Fitting a nanobody to a bacterial HPr domain

How does a binder cover a small greasy patch when the surface around it is polar and charged? It has to push water off the nonpolar side chains, yet any charged group it buries along the way needs a new partner. That was the problem posed by our target, the HPr domain of multiphosphoryl transfer protein 2 from Escherichia coli. Its helices presented alanine, leucine and isoleucine, while the neighbouring strands and loops brought in arginine, lysine, histidine and aspartate.

Here is the target sequence: ALIVEFICELPNGVHARPASHVETLCNTFSSQIEWHNLRTDRKGNAKSALALIGTDTLAGDNCQLLISGADEQEAHQRLSQWLRDEFPHC

And here is the starting nanobody: QWQLVESGGGLVQAGGSLRLSCTASGFTISSNVVGWYRQTAGNEREWVAFITSSGSTDYADSVKGRFTISRDNAKNTVYLQMNSLKPEDTAVYYCATAGQNNPSDISWGQGTPVTVSS

Structure prediction before any mutation:
Amino acid sequence: ALIVEFICELPNGVHARPASHVETLCNTFSSQIEWHNLRTDRKGNAKSALALIGTDTLAGDNCQLLISGADEQEAHQRLSQWLRDEFPHC
Amino acid sequence: QWQLVESGGGLVQAGGSLRLSCTASGFTISSNVVGWYRQTAGNEREWVAFITSSGSTDYADSVKGRFTISRDNAKNTVYLQMNSLKPEDTAVYYCATAGQNNPSDISWGQGTPVTVSS
Repeated sequence: ALIVEFICELPNGVHARPASHVETLCNTFSSQIEWHNLRTDRKGNAKSALALIGTDTLAGDNCQLLISGADEQEAHQRLSQWLRDEFPHC
Repeated sequence: QWQLVESGGGLVQAGGSLRLSCTASGFTISSNVVGWYRQTAGNEREWVAFITSSGSTDYADSVKGRFTISRDNAKNTVYLQMNSLKPEDTAVYYCATAGQNNPSDISWGQGTPVTVSS
């Protein structure tokens, strides 16, 4: 299993549109991907926008993705890059 | 077992209003995110609105200003107030939740049909 650590930089937090983008990307991998909001201690399946929204993630929250599966190395690389380059602009 | 039951659907003329209810059993609705979705034949379910455990709400662009999601904790129920209804709002409406104890599981209701006639 691999972990991606990041800070949510979305000014309005993880609302429906960013959650949909995370859901879409995460569903391209066979690995299980769990979003953990460290402030709220809520966890959600990153392949479900509703579960992501249920983590109550706001701007500035420290978060982790827990990635486990056959393609976990590729998922870790792709998600790390996407969280840095694209996610803040969702 | 966690269950959600929708009610309040029906036939209404364009411009009219309906209030849908989503009542939870087996769990406390206020501790969970609840979303409303809708589906037309041959299409995937479309997200409509959600309300979080903290009471934060969000809406799809197509319904903003017309629909309001709310919660009554005493009745263990989430509502979707639908105003200024249009024929394109015709769908089967579902509520759903992602549980705190098992956030990977999504529980769906059976659906309540809404028909908006012109």

All structures and outcomes here were computed, by comparing predicted interfaces, and none was measured. Residues are numbered sequentially along each chain, without an antibody numbering scheme. Each variant was built on, and compared with, the best design so far, which I will call the template.

At the outset, the nanobody covered the helical patch with V33 from CDR1, W47 from the framework, F50 from CDR2, and A98 and I106 from CDR3. Around that centre, its S53 hydrogen bonded to target R42 and D56, and its D58 to the backbone of target A16. Its Q100 and P103 rested on a target strand, along R42, K43 and G44.

We begin with V33A, which trimmed a CDR1 valine lying against target L50 and G54. Predicted affinity hardly moved, and the template was kept. The alanine met target I53 instead, while binder F50 gained contact with target A49 and L50, and binder T52 with target I53. The neighbours seem to have made up for the missing methyl groups.

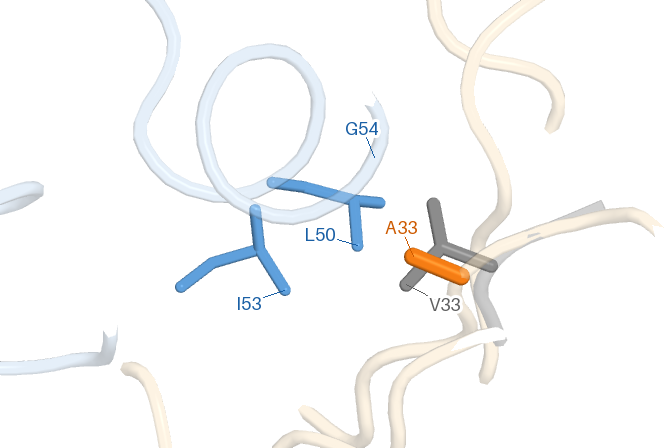
V33A beside target L50, I53 and G54, with the old side chain in gray, the new one in orange and target residues in blue. These views use one predicted model apiece and draw its polar contacts as dashes; some don't hold up in repeat predictions, and the text doesn't count them.

Next came V34T+T52S. V34, in CDR1, had no consistent contact with the target, and T52, in CDR2, only grazed target I53 and D56. The pair decreased predicted affinity. No reliable pose emerged, so there were no new contacts to interpret. A hydroxyl at position 34 might have unsettled the nanobody's own packing, but the two mutations could not be separated.

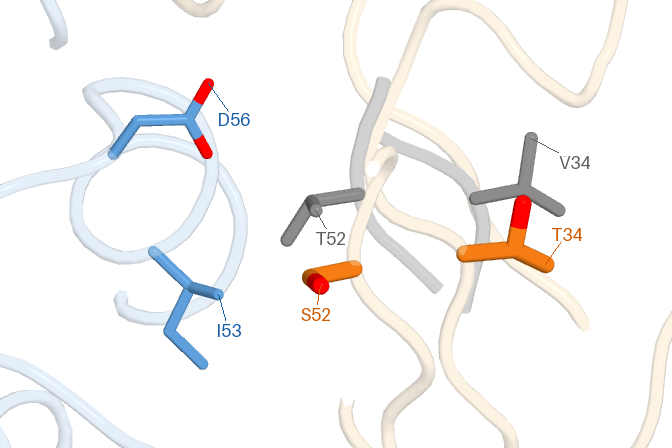
V34T+T52S, shown with target I53 and D56.

In G35M+S53E, a CDR1 glycine just within reach of target L50 became methionine, and the CDR2 serine that hydrogen bonded to target R42 and D56 became glutamate. Predicted affinity decreased sharply, and the nanobody could no longer be placed with confidence. Methionine may have crowded the helical patch, or glutamate, though a natural partner for arginine, may have been repelled by target D56.

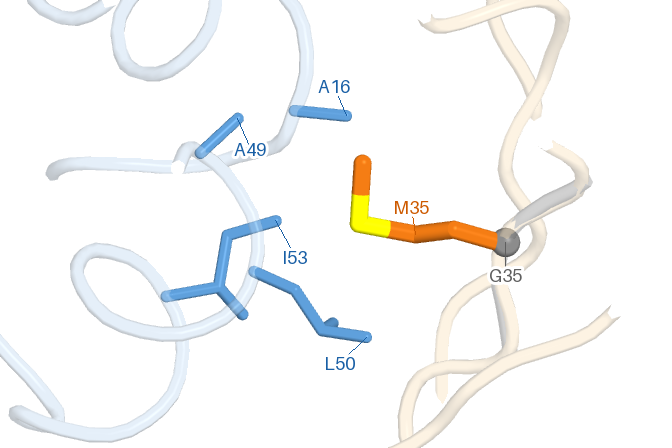
G35M near target A16, A49, L50 and I53, with the old binder laid onto the new pose.

G35W changed that glycine alone, putting an indole ring where there had been only a glancing contact with target L50. The result was a large decrease in predicted affinity, again with an uncertain pose. Both bulky replacements were consistent with there being little room at position 35, although only this one was tested by itself.

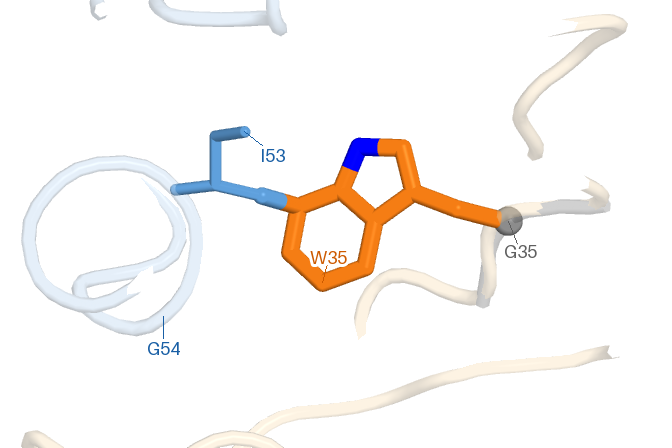
G35W near target I53 and G54, with the old binder superimposed on the new pose.

T52W+Q100W introduced two tryptophans, one for the threonine that brushed target I53 and D56, the other for the CDR3 glutamine lying against target R42. Predicted affinity stayed about level, so neither was retained. The pose shifted, with W52 settling against target H15 and I53, and W100 meeting target R42 through both packing and a backbone hydrogen bond. Binder D58 also gained a hydrogen bond to target H15. However, binder V33 exchanged target L50 and G54 for I53, and binder S53 lost its bond to target R42. The gains and losses apparently cancelled.

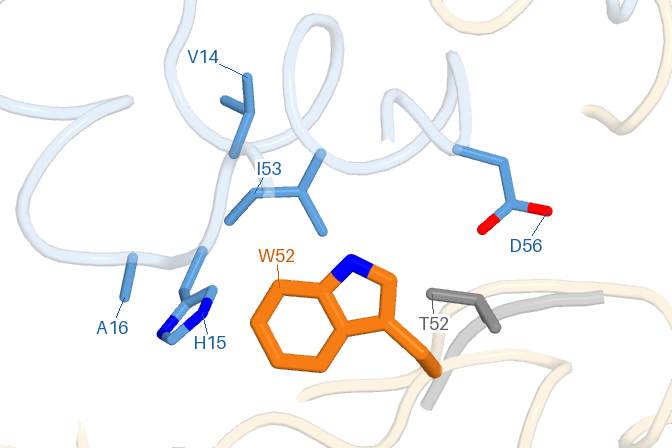
T52W among target V14, H15, A16, I53 and D56.

Now consider V33A+S56R. It again shortened the valine over target L50 and G54, and it placed arginine at a CDR2 position where serine had made no lasting contact. Predicted affinity increased, and this variant became the template. A33 sat against target I53, while R56 formed a salt bridge with target D56 and leaned on target L58. A hydrogen bond to target D56 also passed from binder S53 to S54. Since V33A alone had been neutral, the arginine probably supplied the gain, at least in this background. Its long, positive side chain could reach an acidic group that serine could not.

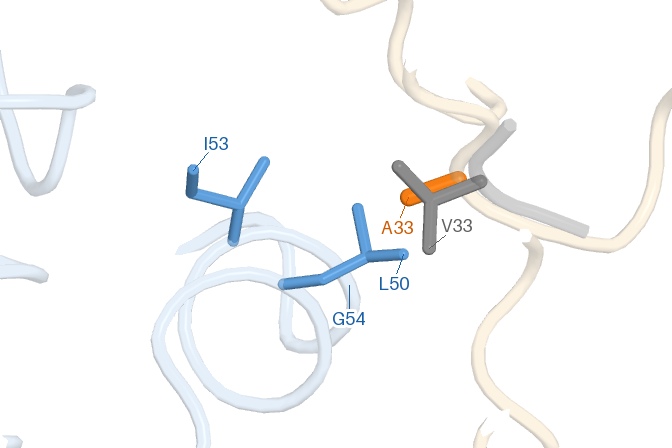
The V33A mutation of V33A+S56R, with target L50, I53 and G54.

With A33 and R56 in place, S31N altered a CDR1 serine that had a backbone hydrogen bond to target R42. There was no appreciable change in predicted affinity, and serine stayed. Asparagine made the same bond, as one might expect when an interaction runs through the main chain.

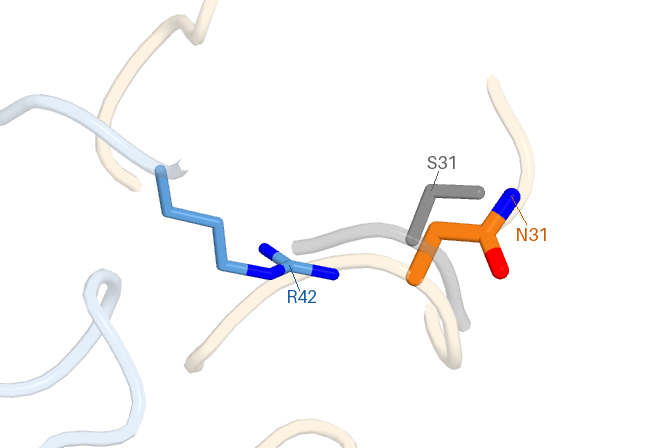
S31N next to target R42.

F50I exchanged the CDR2 aromatic ring that spanned target H15, A16 and I53 for a smaller, branched hydrocarbon. Predicted affinity decreased steeply, and no dependable pose was found. Being hydrophobic was apparently not enough here. The position likely needed the reach and flat face of phenylalanine to cover several target residues at once.

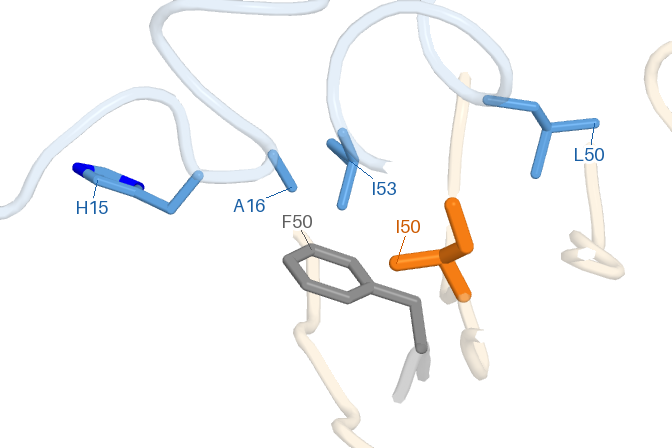
F50I with target H15, A16, L50 and I53.

V34T+G99D involved two residues at the margins of the interface. In this template V34 just skimmed target L50, and G99, in CDR3, had no regular partner. A decrease in predicted affinity followed. T34 still only skimmed the leucine, and D99 found no partner either. Elsewhere, among other rearrangements, binder F50 traded target H15 for A49 and L50, and binder R56 left target L58. An indirect effect on loop shape was plausible. V34T had now appeared in two unfavourable pairs, which made it suspect without proving it responsible.

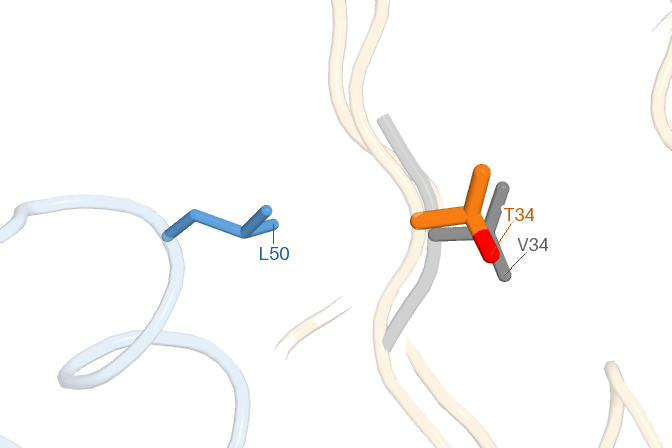
The V34T mutation of V34T+G99D, with target L50.

Q100P put proline into CDR3 in place of the glutamine resting on target R42. This decreased predicted affinity. Proline still touched that arginine, and binder P103 gained contact with target E34. Over in CDR2, R56 gave up its salt bridge with target D56 and hydrogen bonded to the backbone of target N12. Proline restricts the backbone and lacks the amide hydrogen that glutamine and tryptophan share, so it may have distorted the loop, though the contacts did not settle the cause.

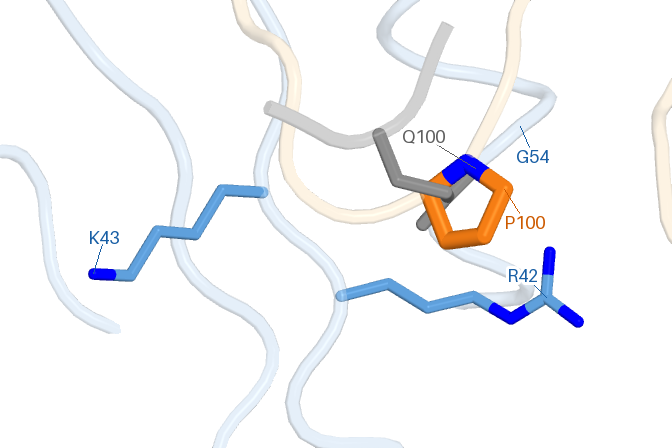
Q100P with target R42, K43 and G54.

T52S+A98V removed a methyl group from the threonine lightly touching target I53 and D56, and enlarged the CDR3 alanine seated on target L50 and A51. Predicted affinity was much the same, and the template stood. S52 kept the light contacts, whereas V98 packed against target A51 only. Binder F50 moved from target H15 to A49 and L50, and binder R56 lost its salt bridge. The interface may have accommodated the valine by rearranging around it.

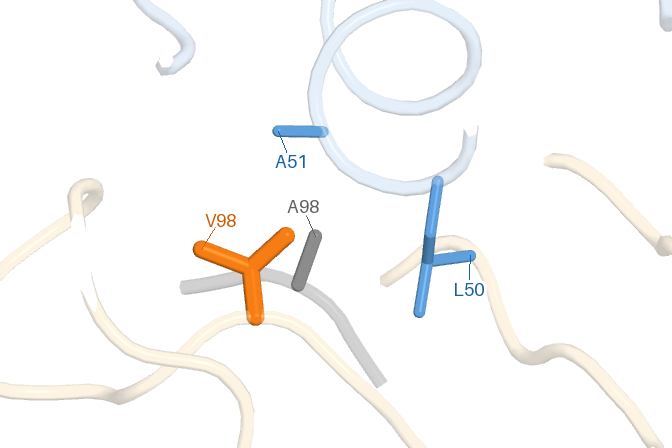
The A98V mutation of T52S+A98V, with target L50 and A51.

T52S+S54R combined the same small change beside target I53 and D56 with replacement of the CDR2 serine that hydrogen bonded to that aspartate. Here predicted affinity increased, and both mutations joined the template. S52 remained a marginal contact, and R54 only grazed target D56 and L58. Binder S53 recovered its hydrogen bond to target D56, and binder F50 exchanged target H15 for L50, while binder R56 lost both its salt bridge and its contact with target L58. These contacts did not readily explain the gain. Extra positive charge near the aspartate may have helped, but neither mutation was tested alone.

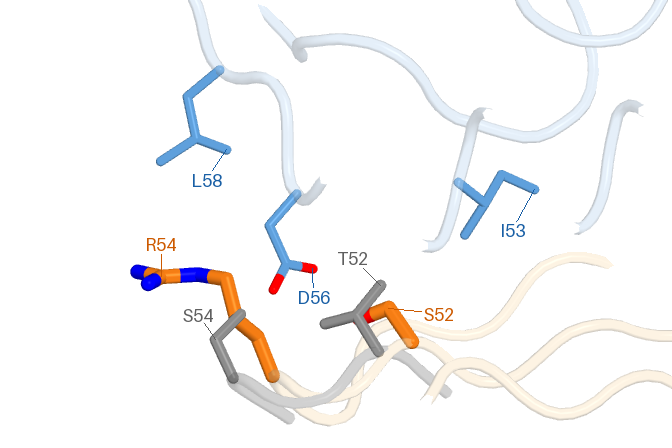
T52S+S54R with target I53, D56 and L58.

P103G took us back to CDR3, where proline lay against target K43 and shared a main-chain hydrogen bond with target N45. The mutation brought an increase in predicted affinity and was carried forward. Glycine preserved the hydrogen bond, and its neighbour N102 took over the contact with target K43. Removing the ring probably let the loop adopt a shape better matched to the target strand.

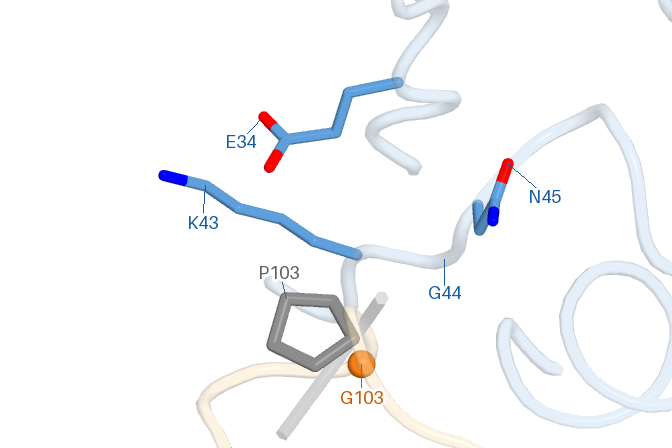
P103G alongside target E34, K43, G44 and N45.

On this new template, A98V was tried alone, again enlarging the alanine that touched target L50 and A51. Predicted affinity decreased by a wide margin. Valine kept both contacts, and binder Y37 reached target L50 as well, but binder S31 lost its backbone hydrogen bond to target R42 and binder N102 came away from target K43. The added bulk may have eased the nanobody off the strand. Recall that A98V had been tolerated alongside T52S, before R54 and G103 arrived, so the room available at position 98 seemed to depend on the surrounding loops.

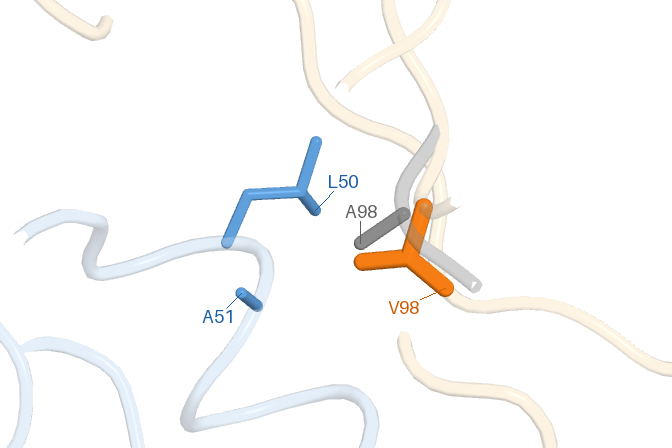
A98V as a single mutation, with target L50 and A51.

G103W placed tryptophan where glycine had contributed only its backbone hydrogen bond with target N45. Predicted affinity probably decreased, although this result was less certain, and glycine was retained. W103 kept the bond and spread over target Q32, E34, G44 and N45. Binder Q100 gained packing and a hydrogen bond with target R42, and binder D58 met target H15, while binder N102 lost target K43. The broader contact brought no evident reward. Perhaps covering a polar surface with an indole cost more than it returned, or perhaps the loop needed a freedom that neither tryptophan nor proline allowed.

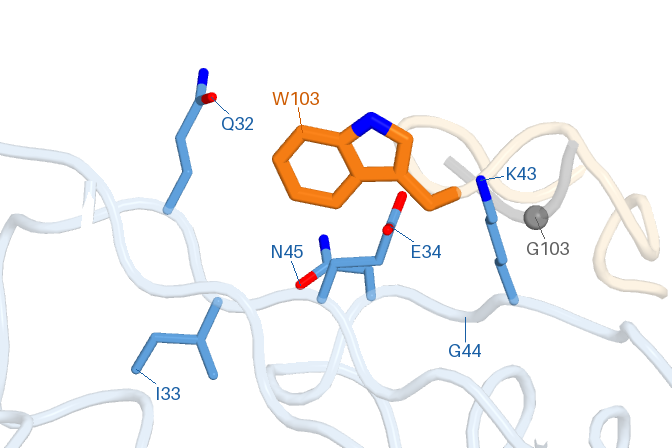
G103W with target Q32, I33, E34, K43, G44 and N45.

The best design overall was therefore V33A+T52S+S54R+S56R+P103G. Its predicted affinity was far above that of the starting nanobody, and its interface was modelled with confidence.

Here is its sequence: QWQLVESGGGLVQAGGSLRLSCTASGFTISSNAVGWYRQTAGNEREWVAFISSRGRTDYADSVKGRFTISRDNAKNTVYLQMNSLKPEDTAVYYCATAGQNNGSDISWGQGTPVTVSS

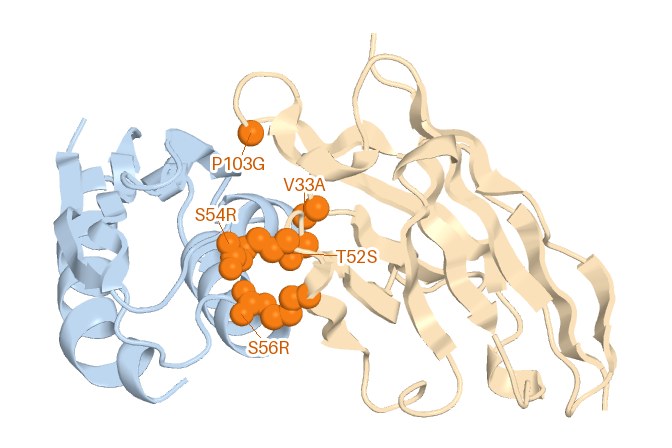
The whole final complex, with the target in pale blue, the binder in pale orange and the side chains that differ from the start as orange spheres.

So what did this target want from a binder? Over the helical patch of A16, L50, A51 and I53, the predictions favoured an aromatic ring with small residues nearby. Binder F50 spanned target A16, L50 and I53, with glycine preferred at position 35 and alanine at 98, while either alanine or valine served at 33. Binder W47 and I106 completed that cover and D58 bonded to the backbone of target A16, although those three were never varied.

Near target D56, the predictions favoured a polar, positively charged CDR2. In the final model, binder S53 supplied the hydrogen bond, R54 lay against target D56 and L58, and R56 lay against target H15, so the benefit did not appear to rest on one fixed salt bridge. Along the strand, they favoured backbone hydrogen bonds, from binder S31 to target R42 and from a flexible G103 to target N45, with binder N102 resting on target K43.

The things to avoid, by the same predictions, were loss of the ring at binder position 50, bulk at 35 or 98, proline at 100 or 103, and probably tryptophan at 103. Threonine at 34 and acidic residues at 53 or 99 also deserved caution, though they were only seen in pairs. Simply touching more of this target was no guarantee of higher predicted affinity.